The target is a YbhB/YbcL family Raf kinase inhibitor-like protein from a Gemmatimonadota bacterium.

Target sequence: MLVKQIFSVWAASSLVLLAVPGTTVAAQVAELTVSSSAFADGEAIPLRNSAYGDNLSPELSWSGAPEGTEAFTLVLTDSDVPMPNGFVHWVIYNIPGTATGLPENIPSDTPVLTGSAAIAGTTQGVMGMRNPGYFGPRPPAGAGVHHYVFSLYALDTDLELAAGLAREAVMLAIEGHIIGEGQVTGIFESER

Starting minibinder sequence: MSREDREVERYIREWFREILEFVRETYAGESPEELAEFEEGVRENEEEYLREFYRIVRRRARRR

Every structure and every effect on binding described here is a computational prediction, not a measurement.

The first variant changes binder Glu18 to Gln and Glu25 to Lys, and its predicted binding is reduced. In the parent, the best design so far, both glutamates sit on helix 1 and form salt bridges with target Arg138. The variant has no reliable placement on the target. Removing two negative charges and adding a positive one beside an arginine is a plausible cause, though the two effects cannot be separated.

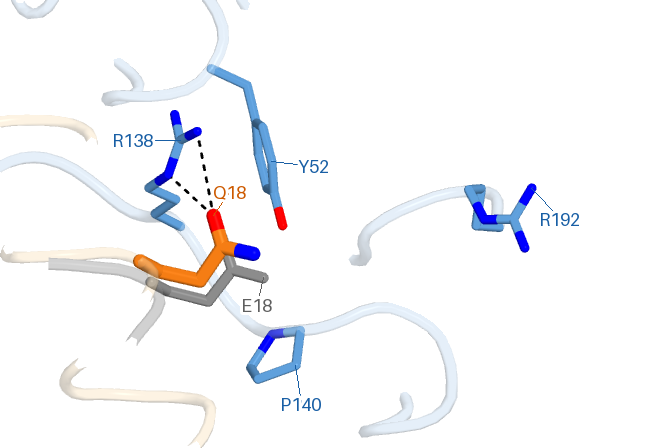
Glu18 to Gln near target Arg138, Pro140 and Arg192, with the old side chain gray, the new one orange and target residues blue. Each close-up shows one of several predicted models, with close polar atoms joined by dashes; a bond that most other predictions lack is treated as absent in the text.

Ile12 to Leu on helix 1, with Glu40 to Tyr on helix 2, is expected to give a stronger binder. Ile12 only grazes target Met83, whereas leucine rests against it. Glu40 has no consistent contact, and tyrosine just reaches target Arg130. Better nonpolar packing on the methionine may explain the gain, but either substitution could contribute. This variant becomes the parent.

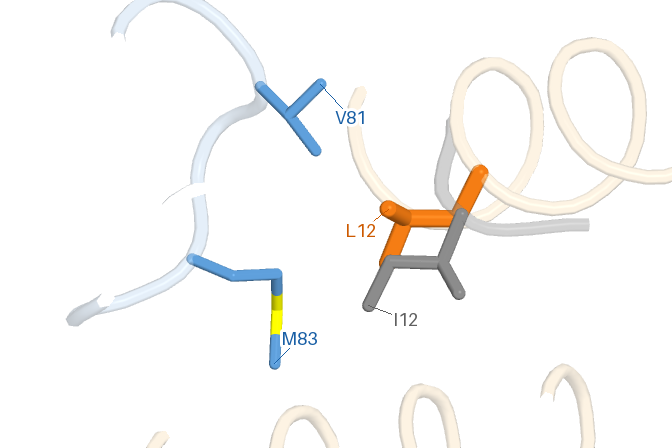
Ile12 to Leu beside target Val81 and Met83.

With Glu18 to Lys and Tyr27 to Gln, predicted affinity is lower. Lys18 keeps the backbone hydrogen bond to target Arg138 and the packing against Arg138 and Pro140, but loses the salt bridge. Gln27 gives up the tyrosine's light touch on target Asn131. The charge reversal looks the likelier cause, since both variants lacking an acid at position 18 fare worse, although neither changes it alone.

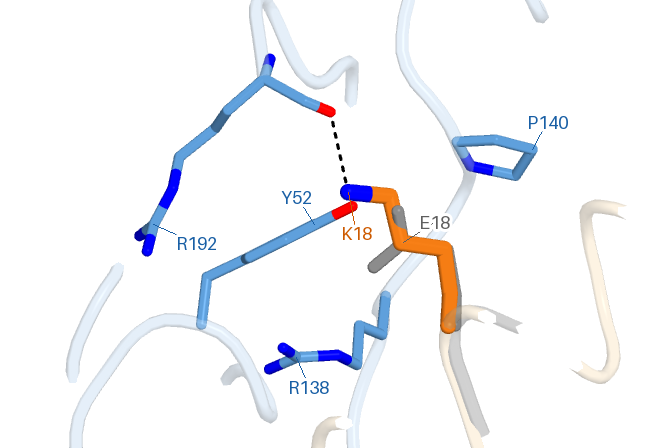
Glu18 to Lys among target Tyr52, Arg138, Pro140 and Arg192.

Tyr11 to Phe, on helix 1, is predicted to be advantageous. The tyrosine lies against target Pro82 and Ala143 and hydrogen bonds to His146. Phenylalanine gives up that bond and packs against Val81, Pro82, Pro140 and His146. This largely nonpolar site seems to reward a snugly seated ring more than a hydroxyl, which is costly to strip of water. Phe11 is carried forward.

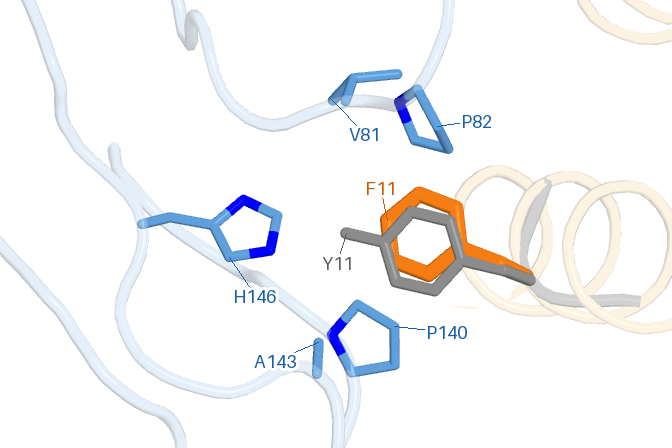
Tyr11 to Phe with target Val81, Pro82, Pro140, Ala143 and His146.

Combining Val8 to Ile with Trp15 to His sharply reduces predicted binding. In the parent, Val8 touches only target Pro82, while Trp15, in the middle of helix 1, lies against Asp78, Val81, Phe87, Pro139, Pro140 and His146. The variant cannot be docked with confidence. Smaller, more polar histidine probably fails to fill the tryptophan's pocket, though this pair does not isolate it.

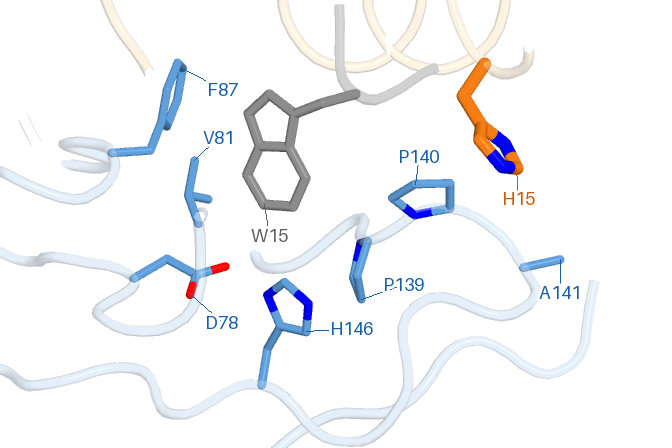
Trp15 to His, overlaid on the parent's pose, with target Asp78, Val81, Phe87, Pro139, Pro140 and His146.

A variant with Phe11 to Leu alone is expected to be a much weaker binder. Leucine holds none of the ring's contacts with target Val81, Pro82, Pro140 and His146. The binder also shifts, and its Glu44 loses a salt bridge to target Arg130. Hydrophobicity is apparently not enough here, and the reach and flat face of a ring may help set the whole pose.

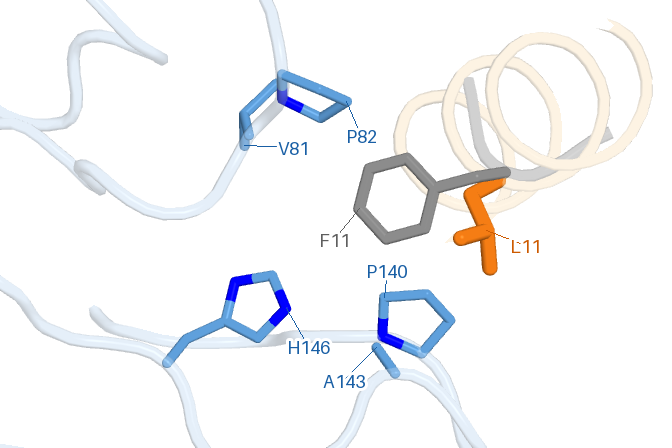
Phe11 to Leu near target Val81, Pro82, Pro140, Ala143 and His146.

Phe38 to Leu, on helix 2, leaves predicted binding essentially unchanged. Phenylalanine packs against target Asn131, and leucine only brushes it. In this parent that contact seems to contribute little. The substitution is not kept.

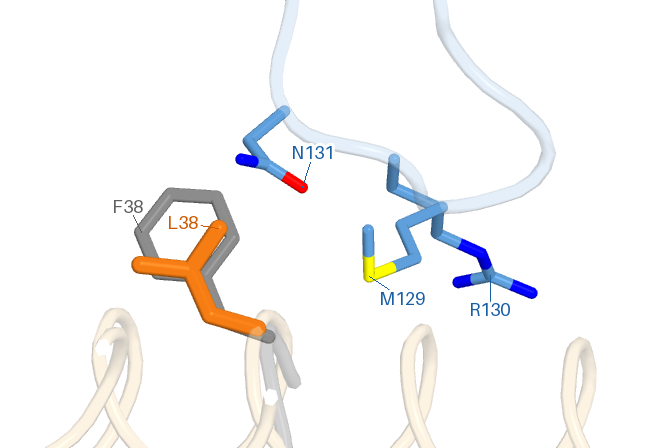
Phe38 to Leu beside target Met129, Arg130 and Asn131.

Predicted affinity is higher when Val8 to Ile is paired with Glu14 to Leu. These helix 1 positions keep their partners, target Pro82 and Pro140 respectively, so the contacts alone do not explain the gain. A larger aliphatic group at 8 and an uncharged one at 14 may suit the proline rings better, but neither is tested alone.

Elsewhere, binder Ile19 moves from target Met129 to Met127, and binder Glu37 gains packing and a salt bridge with Arg130. Binder Tyr27 loses a hydrogen bond to target Asn131, and Phe38 stops packing against that residue. Both substitutions enter the parent. That Ile8 works in this pair also points to His15 as the earlier problem.

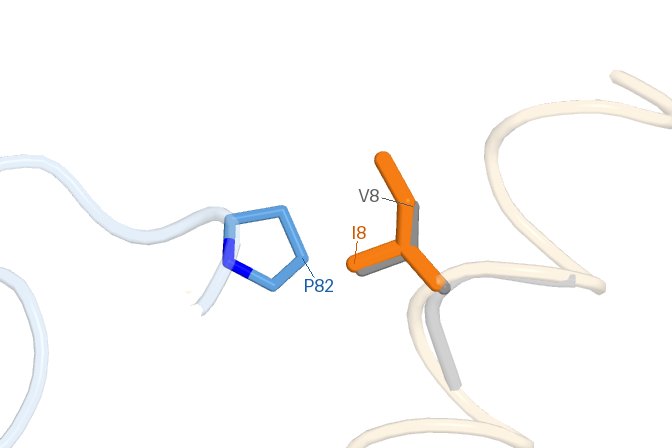
Val8 to Ile against target Pro82.

Phe11 to Tyr together with Trp15 to His is predicted to be severely damaging. The parent's two rings share target Val81, Pro140 and His146, forming one continuous patch, and with both altered no dependable pose emerges. Making these neighbours more polar at once probably undermines the core of the interface.

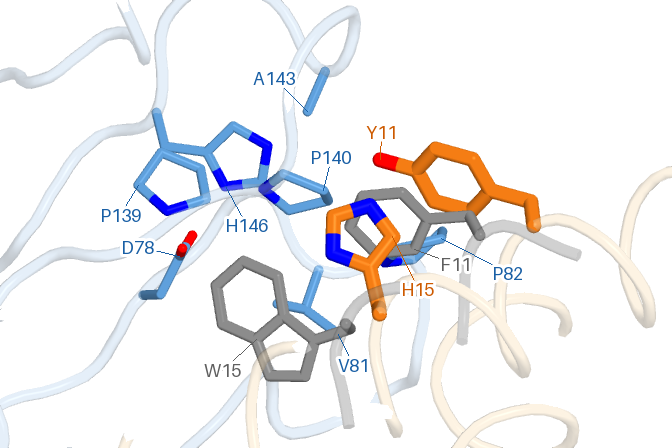
Trp15 to His and Phe11 to Tyr, overlaid on the parent's pose, with target Asp78, Val81, Pro82, Pro139, Pro140 and His146.

Phe38 to Leu, made on the current parent, lowers predicted affinity. Here Phe38 packs against target Pro132 and makes a backbone hydrogen bond with Asn131, while leucine merely packs against Asn131. Binder Ile19 trades target Met127 for Met129, which binder Phe22 and Val23 also now touch, and Glu37 stops packing against Arg130. The same substitution was neutral before, so the ring's value seems to depend on a pose that lets it reach Pro132.

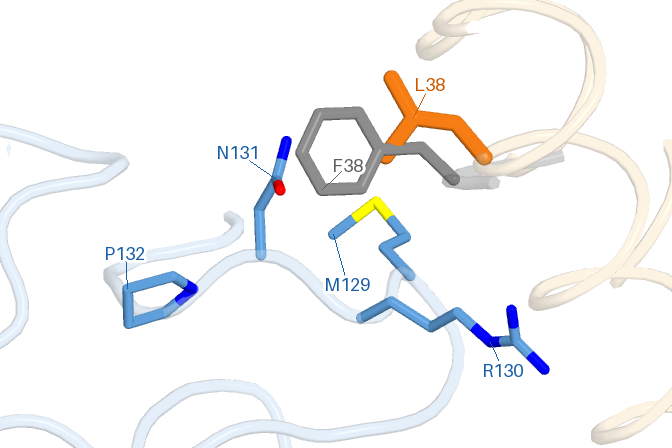
Phe38 to Leu with target Met129, Arg130, Asn131 and Pro132.

When Phe11 to Tyr accompanies Phe38 to Leu, predicted binding falls steeply. Of the phenylalanine's partners, target Val81, Pro82, Pro140, Ala143 and His146, Tyr11 retains only Pro82. Leu38 makes just a glancing contact with Asn131. Binder Ile19 also leaves target Met127, and binder Tyr49 loses its hydrogen bond to the backbone of Gly86. The drop exceeds that for Leu38 alone, which again suggests that a hydroxyl at position 11 hinders seating of the ring.

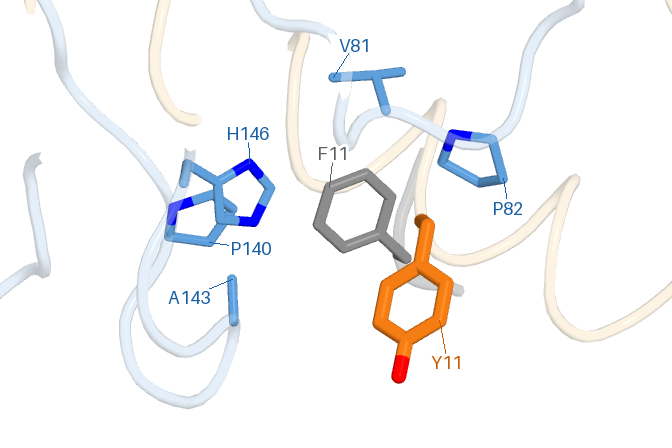
Phe11 to Tyr among target Val81, Pro82, Pro140, Ala143 and His146.

Ile19 to Tyr, on helix 1, is expected to make a far weaker binder. Tyrosine keeps the isoleucine's contacts with target Phe87, Met127 and Phe135 and adds Asn131, but binder Phe38 comes off Pro132. The bulkier, more polar side chain may crowd this hydrophobic site and disturb the neighbouring loop contact. Touching more of the target does not guarantee a better fit.

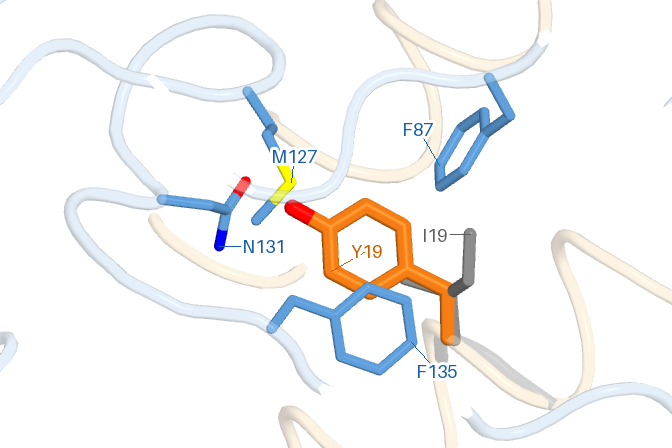
Ile19 to Tyr with target Phe87, Met127, Asn131 and Phe135.

Predicted binding is reduced for Leu14 to Glu combined with Phe38 to Leu. Glu14 still lies against target Pro140, while Leu38 loses the Pro132 contact and the hydrogen bond, only skimming Arg130 and Asn131. Binder Ile19 leaves target Met127, and Arg130 loses its packing with binder Glu37 and its salt bridge with Glu44. Leu38 alone gives a comparable decline, so this says little about position 14.

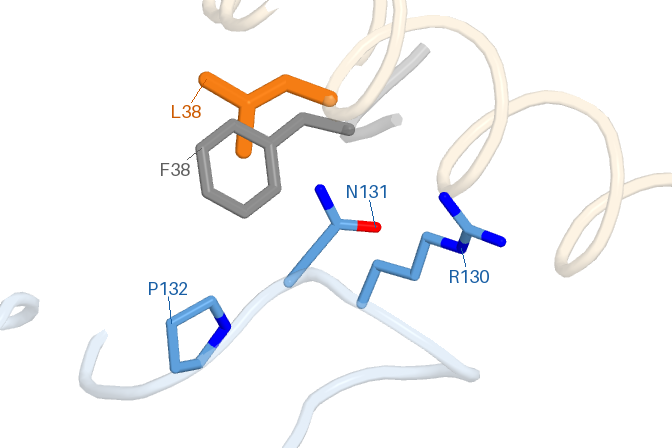
Phe38 to Leu near target Arg130, Asn131 and Pro132.

Trp15 to His with Arg59 to Val gives much lower predicted affinity, and no trustworthy pose. Arg59, on helix 2, has no persistent target contact in the parent, whereas Trp15 fills the pocket between target Phe87, Pro139, Pro140 and His146. Histidine at 15 has now fared badly with three different companions, which strongly implicates the loss of the indole.

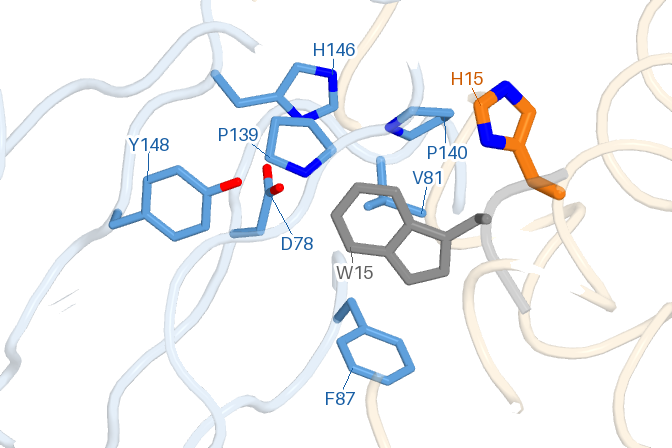
Trp15 to His, overlaid on the parent's pose, with target Asp78, Val81, Phe87, Pro139, Pro140, His146 and Tyr148.

The pair Phe16 to Glu and Glu21 to His is predicted to be highly damaging. In the parent, these helix 1 residues respectively pack against target Phe87 and form a salt bridge with Arg138. The variant's placement is too uncertain to read contacts from. A charge set against an aromatic ring and the loss of an acid beside the arginine could each be responsible.

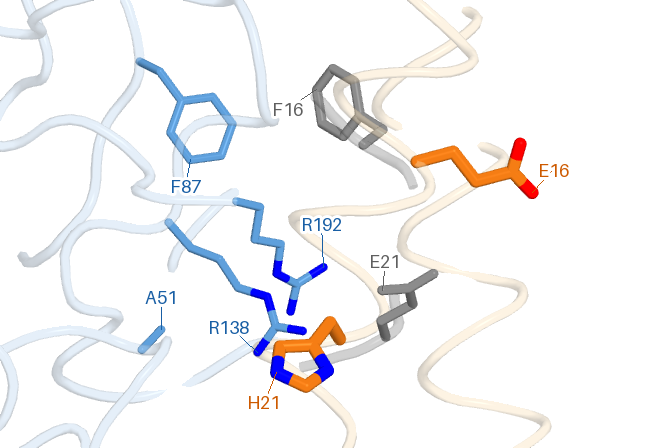
Glu21 to His and Phe16 to Glu, overlaid on the parent's pose, with target Ala51, Phe87, Arg138 and Arg192.

The best design overall carries Val8 to Ile, Tyr11 to Phe, Ile12 to Leu, Glu14 to Leu and Glu40 to Tyr. It is expected to be a much stronger binder than the starting design, and its interface is modelled with confidence.

Final sequence: MSREDREIERFLRLWFREILEFVRETYAGESPEELAEFEYGVRENEEEYLREFYRIVRRRARRR

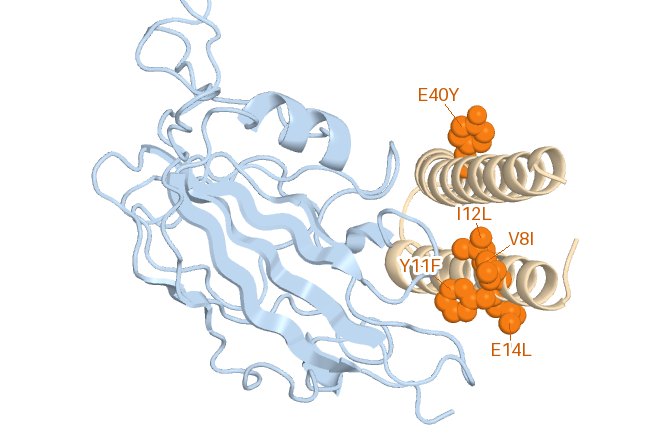
The final complex, with the target pale blue, the binder pale orange and side chains that differ from the start as orange spheres.

On this target, the predictions favor a nonpolar face on helix 1, built around binder Phe11 and Trp15 against target Val81, Pro82, Pro140 and His146. Binder Phe16 and a compact Ile19 cover target Phe87, with Ile19 and Phe22 meeting Phe135. Aliphatic residues at binder positions 8, 12 and 14 appear to suit target Pro82, Met83 and Pro140, though each arrived as part of a pair. Beside this face, the predictions favor keeping the acids at binder positions 18, 21 and 25 around target Arg138.

On helix 2, they favor Phe38 where it can reach target Pro132. The modelled interface also has binder Glu37, Tyr40 and Glu44 at target Arg130, and Tyr49, Glu52 and Phe53 on Met83, although their individual worth is untested. The changes to avoid, by these predictions, are leucine or tyrosine at 11, histidine at 15, tyrosine at 19, leucine at 38 in the final pose, and probably a charge at 16 or the loss of acids facing Arg138.